This site asks a nanobody to cover greasy and charged groups that sit almost on top of one another. Its strands expose hydrophobic side chains beside an acid, and its loops carry several positive charges. Burying the hydrophobic surface is usually rewarding, but burying a charge without a partner is costly.

The target is a DUF6294 domain-containing protein from Mycobacteriales, and the sequence shown may be just one domain of it. Every structure and every verdict on binding here comes from computation, with nothing measured in the laboratory.

Target: MRTRITRSLSVAAAWIVLGAALPATAHAGPTERRFHWDELRSGDCRMYDATWKVNSSGVATFDANLISSTGDDAWLMHAELFDRNDSYLVNLVVKNRPPDPGDRGKFVMGLPFANRSTRWIAEGKFDRKWFPLVDGMKLRSHC

Starting nanobody: EVQLVESGGGVVQPGGSLRLSCVASRITIRDLLMAWYRQTPGNQRDWLATILTDGSTYYADSVKGRFTVSRDNAKNTVYLQMNSLRPEDTALYYCRDDVLGYWGQGTLVTVSS

Backbone model:
């Protein structure tokens, strides 16, 4: 089984409202972080323009394009969150119904057809207490 | 057994509209990502649209602005509203549970003058 671990740079999105009239709670940090990979490869499979977005409510959304050169494949993915010191925080789990109940962190997309790009949209979750520390993400994948 | 059943296909003239339905049984769609695909003869299925559990939507460029995916969790149903239909939209249309991988049987849409 081939597993690839990749790291993406954190992109923080925040709205800053300047002025002395802001309440103290308006000093909260960004409510969403975005992680991007231009291309990932595993076996005969390639993934393009992959993005995970994680938010302050502990929700994560995935969007990517996938292709298999041979078909009859499946892309399996685990996603792990890290702090600014590259220390592991928590992994994402599939939101609600995991395709593998014995491994709730396993995201799966079937690729039955050769040389056909398809879109992979997925939802994950994590304990929102970790969100203020999130700085990086690593993917472990195999196809 | 889990079933997804598409309906609402038919024959329509170019520029017309159709609304497809996908009713699920033995599976609750409230917590699932639901998607629409289409297939022409001799070709693989093409992704068209996805609706997330919070109601957010994604579309393929070929249908963006013309097609709208929606869900009614109380009826365990997903819809595809298709407007400004073109002959190129002629296909067998499928709904899919993108989380667990279940497919429907398809409903045929024919756009011809």
């Amino acid at each position: 089984m081939r597993t690839r671990i990749t790291r993406s740079l954190s992109v923080a999105a925040a709205w800053i409202v300047l002025g002395a009239a802001l309440p103290a709670t308006a000093h909260a940090g960004p409510t969403e972080r975005r992680f991007h990979w231009d291309e990932l490869r595993s076996g005969d499979c390639r993934m393009y323009d992959a993005t995970w977005k994680v938010n302050s409510s502990g929700v994560a959304t995935f969007d990517a394009n996938l292709i298999s050169s041979t078909g009859d494949d499946a892309w399996l993915m685990h996603a792990e969150l890290f702090d600014r010191n590259d220390s592991y925080l928590v992994n994402l789990v599939v939101k609600n119904r995991p395709p593998d109940p014995g491994d709730r962190g396993k995201f799966v997309m079937g690729l039955p057809f050769a040389n056909r790009s398809t879109r992979w949209i997925a939802e994950g979750k994590f304990d929102r207490k970790w969100f203020p520390l999130v700085d990086g993400m690593k993917l472990r994948s195999h196809c | 057994e889990v079933q997804l059943v598409e309906s609402g296909g038919g024959v329509v003239q170019p520029g017309g509209s159709l609304r497809l339905s996908c009713v699920a049984s033995r599976i609750t769609i409230r917590d699932l990502l639901m998607a629409w695909y289409r297939q022409t003869p001799g070709n693989q299925r093409d992704w068209l649209a996805t609706i997330l559990t919070d109601g957010s939507t994604y579309y393929a460029d070929s249908v963006k602005g013309r097609f709208t995916v929606s869900r009614d969790n109380a009826k365990n149903t997903v819809y595809l509203q298709m407007n400004s239909l073109r002959p190129e939209d002629t296909a067998l249309y499928y709904c899919r549970d993108d989380v667990l991988g279940y497919w429907g049987q398809g409903t045929l849409v024919t756009v011809s003058s």

Residues are numbered sequentially along each chain, without an antibody numbering scheme. At the start, the binder's CDR1 and CDR2 loops cover the target's strand from Ile121 to Glu123. CDR1 and CDR3 reach the target's loop around Arg97, while the framework meets target Phe113, Arg116 and Arg119. This design is our first reference, and any variant that beats the reference replaces it.

## Variant 1: positions 52 and 100

We edit Leu52 to Asp in CDR2 and Leu100 to Lys in CDR3, and predicted affinity is lower. In the reference, Leu52 rests against target Ile121 and Glu123, and Leu100 against target Arg97. The variant has no reliable pose, so we can only infer the cause: each edit puts a charge beside a like charge on the target. We keep neither.

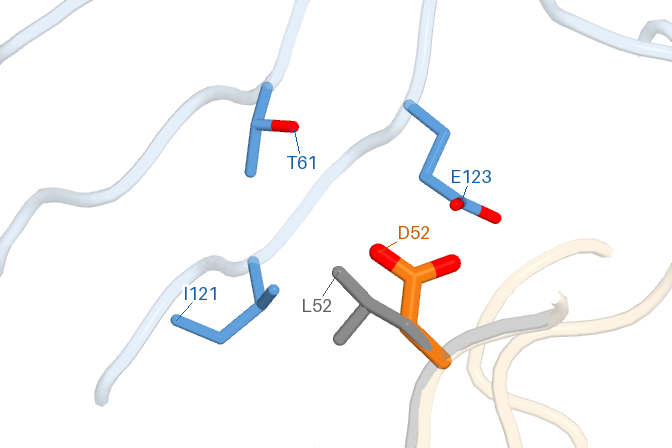
Leu52 to Asp, overlaid on the reference pose near target Thr61, Ile121 and Glu123, with the old side chain gray, the new one orange and the target's residues blue. The close-ups each come from a single predicted structure, whose polar contacts are dashed; some don't hold up in repeat predictions, and the text doesn't count them.

## Variant 2: positions 33 and 52

Leu33 to Ile in CDR1, together with Leu52 to His, is disfavored by the calculation. Both leucines lie on target Ile121 and Glu123, and Leu33 also meets Ala122. Isoleucine moves the branch closer to the backbone, while histidine brings a rigid polar ring. With no dependable model of the complex, we cannot say which matters, and the reference stands.

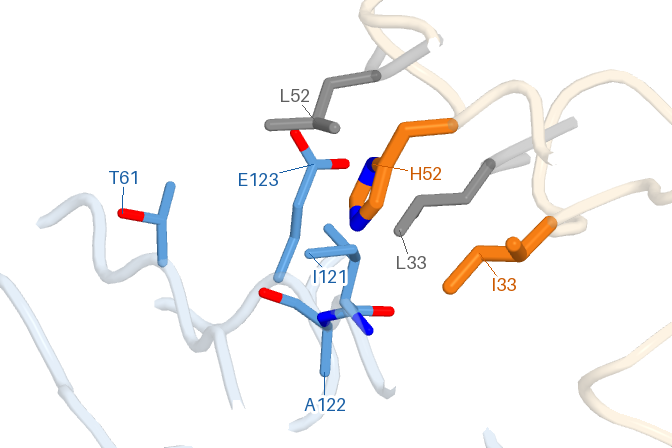
Leu33 to Ile and Leu52 to His, with target Thr61, Ile121, Ala122 and Glu123.

## Variant 3: positions 32 and 53

Editing Leu32 to Ile in CDR1 and Thr53 to Asn in CDR2 is expected to hurt. Leu32 leans on target Arg97, while Thr53 hydrogen-bonds to target Lys95 and Glu123, reaching the latter through its backbone too. Asparagine can also make hydrogen bonds, but its different reach may not suit this arrangement. The new pose is too uncertain to check that, and both edits are dropped.

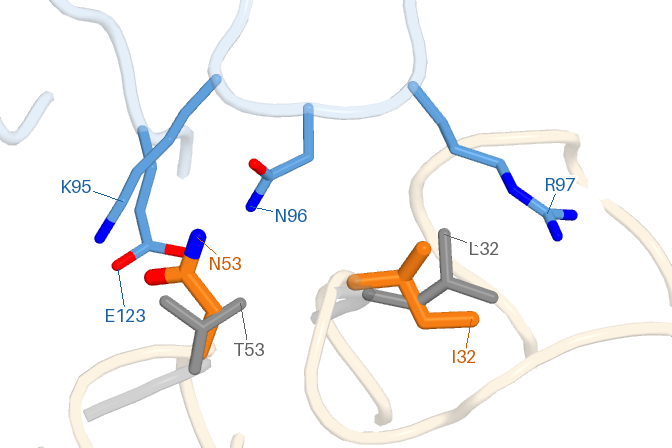
Leu32 to Ile and Thr53 to Asn, superimposed on the reference pose beside target Lys95, Asn96, Arg97 and Glu123.

## Variant 4: positions 27 and 33

Two CDR1 edits, Ile27 to Gly and Leu33 to Met, leave predicted binding about the same. Ile27 only grazes target Arg97, and glycine has no lasting contact. Methionine covers target Ile121, Ala122 and Glu123 just as leucine does, suggesting that another hydrophobic chain can serve here. Elsewhere, binder Gln44 loses its hydrogen bond to the backbone of target Ala114, and Leu52 slips off target Ile121. The reference is unchanged.

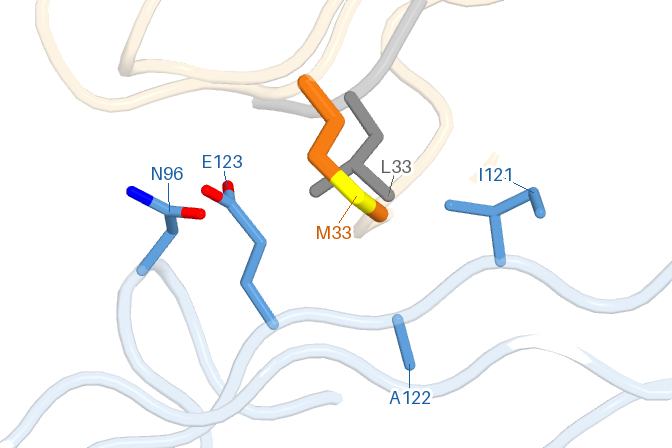
Leu33 to Met, with target Asn96, Ile121, Ala122 and Glu123.

## Variant 5: positions 50 and 100

Thr50 to Asp in CDR2 and Leu100 to Ser give a predicted loss. Thr50 sits against target Ile121, a poor neighbor for a carboxylate, and serine offers little of the surface that Leu100 lays against target Arg97. Either could explain the result, though the calculation does not settle on a pose. Both edits are set aside.

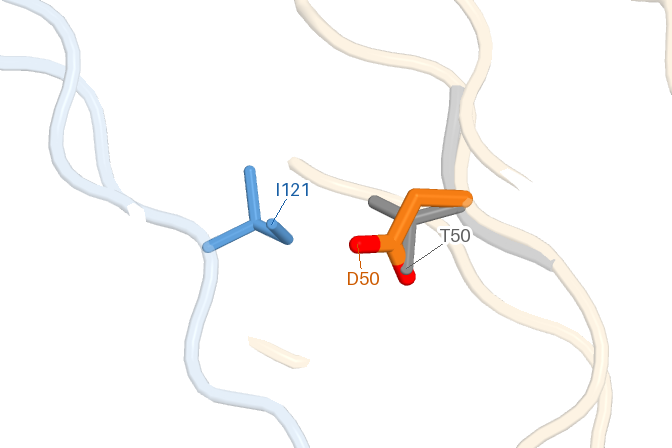
Thr50 to Asp, placed on the reference pose next to target Ile121.

## Variant 6: positions 31 and 96

Next come Asp31 to Asn in CDR1 and Arg96 to Val in CDR3, which are predicted to impair binding. Binder Asp31 lies against target Asn96, and binder Arg96 just brushes target Met109. These modest contacts do not explain the result, and the variant cannot be placed with confidence. We stay with the reference.

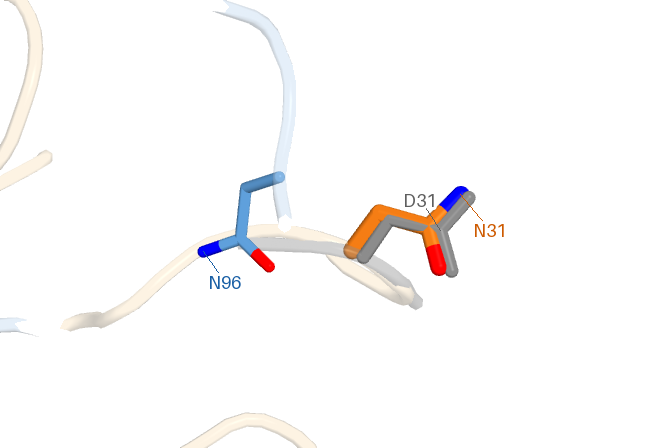
Asp31 to Asn, with target Asn96.

## Variant 7: positions 33 and 54

With Leu33 to Lys and, in CDR2, Asp54 to Glu, predicted affinity is lower. Lysine could in principle pair with target Glu123, but it also puts a charge where leucine covers target Ile121 and Ala122. Asp54 already lies close to the like charge of Glu123, and glutamate preserves that potential repulsion. No trustworthy pose emerges to separate these possibilities, and neither edit is retained.

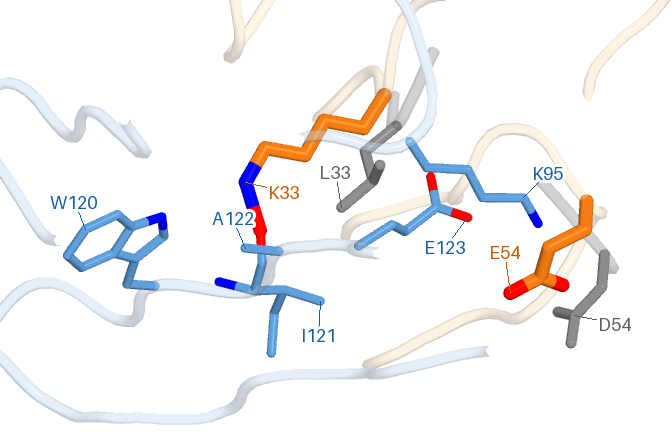
Leu33 to Lys and Asp54 to Glu, with target Lys95, Trp120, Ile121, Ala122 and Glu123.

## Variant 8: positions 32 and 33

Leu32 to Ala with Leu33 to Ile is favored by the calculation. Alanine gives up the contact with target Arg97, and Ile33 keeps target Ala122 and Glu123 but leaves Ile121. Binder Val99 now settles against target Pro99, while the hydrogen bond from binder Gln44 to target Ala114 disappears.

The contacts alone do not account for the gain, although a smaller residue at 32 may let the loops seat differently. Ile33 also appears in the disfavored second variant, so its company evidently matters. Both edits enter the new reference.

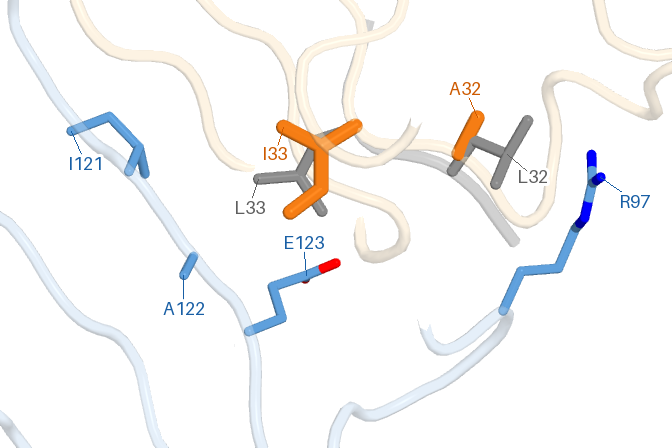
Leu32 to Ala and Leu33 to Ile, with target Arg97, Ile121, Ala122 and Glu123.

## Variant 9: positions 52 and 99

Leu52 to Asn, paired with Val99 to Pro in CDR3, brings a predicted gain. Asn52 stays against target Glu123 but releases Ile121, while binder Ile33 moves from Glu123 onto Ile121. The new proline only skims target Arg97, Pro99 and Val108. Framework Tyr37 gains a hydrogen bond to target Thr118, and Thr53 loses its backbone bond to Glu123.

A small neutral amide plausibly suits the target's acid better than the charged Asp or bulkier His tried earlier, and proline may stiffen CDR3. We cannot divide the credit, and both are carried forward.

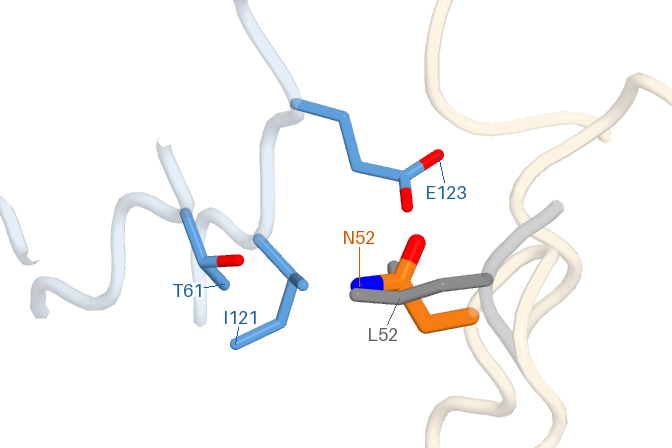
Leu52 to Asn, with target Thr61, Ile121 and Glu123.

## Variant 10: positions 33 and 99

Editing Ile33 to Val and Pro99 to Leu produces a large predicted loss. Valine shortens the side chain covering target Ile121 and Ala122, and leucine removes proline's backbone constraint. Since binder Pro99 makes only glancing contact, any contribution from it may come through loop shape. The pose is now unresolved, and we keep the reference.

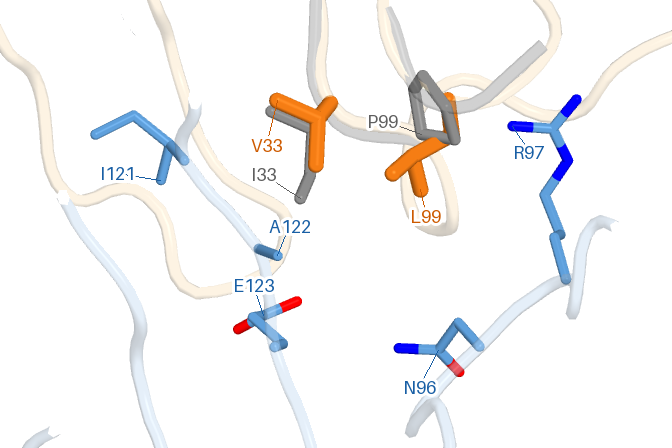
Ile33 to Val and Pro99 to Leu, laid over the reference pose with target Asn96, Arg97, Ile121, Ala122 and Glu123.

## Variant 11: positions 97 and 99

Asp97 to Glu and Pro99 to Ile, both in CDR3, are strongly disfavored by the calculation. In the reference, binder Asp97 forms a salt bridge with target Arg97. Glutamate keeps the charge but extends it by a carbon, which could spoil the geometry, and the proline is lost as well. Without a credible pose, both remain suspects, and neither edit stays.

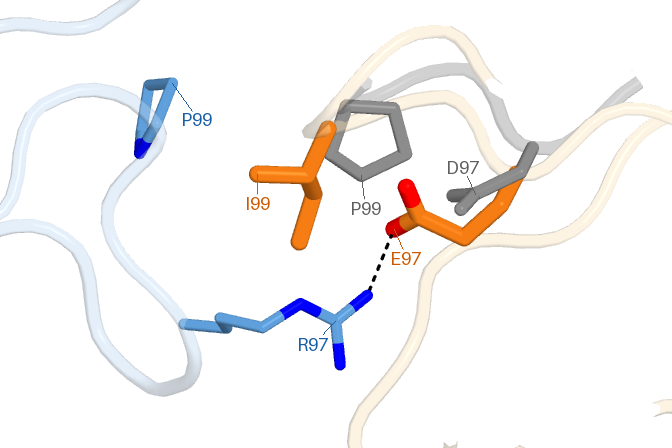
Asp97 to Glu and Pro99 to Ile, with target Arg97 and Pro99.

## Variant 12: positions 33 and 99

Predicted affinity is far lower with Ile33 to Tyr and Pro99 to Ile. A tyrosine ring may be too large for the space over target Ile121 and Ala122, though no firm pose is available to show it. Every replacement of binder Pro99 has now fared badly, but always alongside another edit, so its role is suggested rather than isolated. The reference holds.

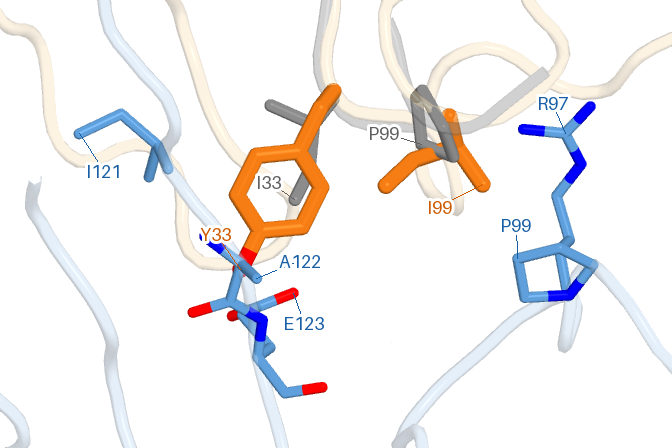
Ile33 to Tyr and Pro99 to Ile, set on the reference pose with target Arg97, Pro99, Ile121, Ala122 and Glu123.

## Variant 13: positions 33 and 58

Ile33 to Leu, with Tyr58 to Arg in CDR2, is expected to hurt badly. Tyr58 lies across target Arg119 and Ile121, so arginine would trade an aromatic surface for a positive charge next to another. Leucine covers the strand in the starting design, which makes Arg58 the more tempting explanation. Still, the surroundings of position 33 have changed and the variant's placement is uncertain. Both edits are discarded.

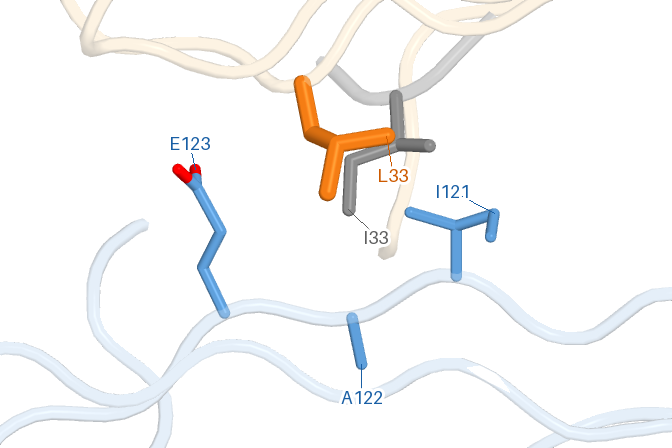
Ile33 to Leu, with target Ile121, Ala122 and Glu123.

## Variant 14: positions 28 and 54

Thr28 to Asp in CDR1 and Asp54 to Thr are predicted to improve binding. Position 28 has no persistent target contact before or after. Asp54 lightly touches target Glu123, and threonine lightly touches both that residue and target Lys95. Nearby, binder Asn52 gains a hydrogen bond to Glu123, Ile33 regains contact with it, and Ile27 comes to rest on target Arg97.

Removing a negative charge beside Glu123 plausibly lets CDR2 engage it better, although Asp28 could contribute indirectly. This pair joins the reference.

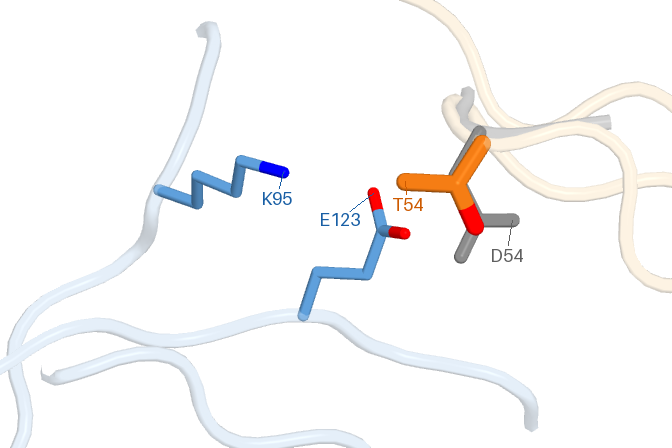
Asp54 to Thr, with target Lys95 and Glu123.

## Variant 15: positions 96 and 100

Arg96 to Ser with Leu100 to Tyr gives a predicted loss. Serine forfeits the faint contacts of binder Arg96 with target Met109 and Gly110. Tyrosine keeps leucine's contact with target Pro99, and adds both packing against target Arg97 and a hydrogen bond to its backbone. Binder Pro99 also closes on target Val108, but Tyr37 loses its bond to target Thr118.

Added local contacts therefore need not mean a better design. Both variants that replace Arg96 are disfavored, so it may support CDR3, though neither isolates it. We keep the reference.

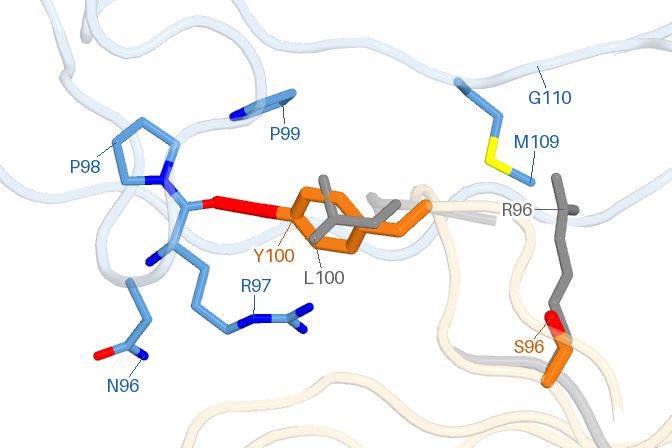
Arg96 to Ser and Leu100 to Tyr, with target Asn96, Arg97, Pro98, Pro99, Met109 and Gly110.

## What this target wants

The best design is variant 14, carrying Thr28 to Asp, Leu32 to Ala, Leu33 to Ile, Leu52 to Asn, Asp54 to Thr and Val99 to Pro. Its predicted affinity is far higher than that of the start, and its interface is modelled with moderate confidence.

Final nanobody: EVQLVESGGGVVQPGGSLRLSCVASRIDIRDAIMAWYRQTPGNQRDWLATINTTGSTYYADSVKGRFTVSRDNAKNTVYLQMNSLRPEDTALYYCRDDPLGYWGQGTLVTVSS

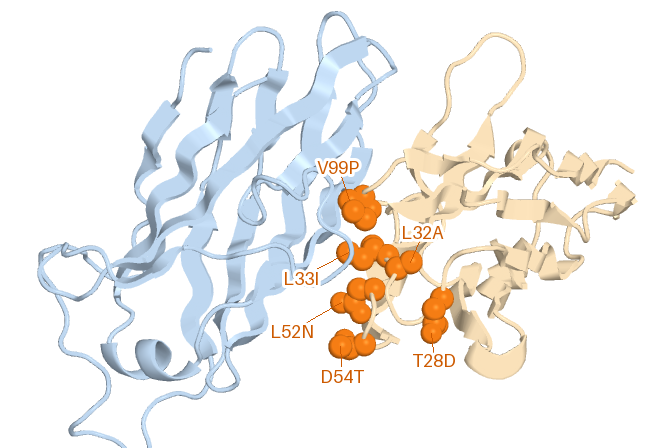
The whole final complex, with the target pale blue, the binder pale orange and the side chains that differ from the start as orange spheres.

The edits all come in pairs, so these preferences are inferences. Over target Ile121, the predictions favor uncharged packing from the binder: a medium-sized aliphatic residue at 33, Thr50 and the aromatic Tyr58. Around target Glu123, they favor small neutral polar side chains, with Asn52 and Thr53 making hydrogen bonds and Thr54 alongside.

At the target's loop, they favor the short acid of binder Asp97 facing target Arg97, with binder Ile27 and Leu100 packing nearby. Alanine at binder position 32 and proline at 99 seem to matter more for shape than for contact.

The framework, untested by these edits, supplies the rest of the modelled interface. Binder Asp46 pairs with target Arg116, Tyr37 bonds to target Thr118, and Trp47 lies on target Arg119, while binder Gln44, Arg45 and Trp103 surround target Phe113.

The predictions argue against acids beside target Glu123, positive charges beside the target's arginines, and any charge over its Ile121. They also favor leaving binder Arg96 and Pro99 in place, however little those residues touch the target.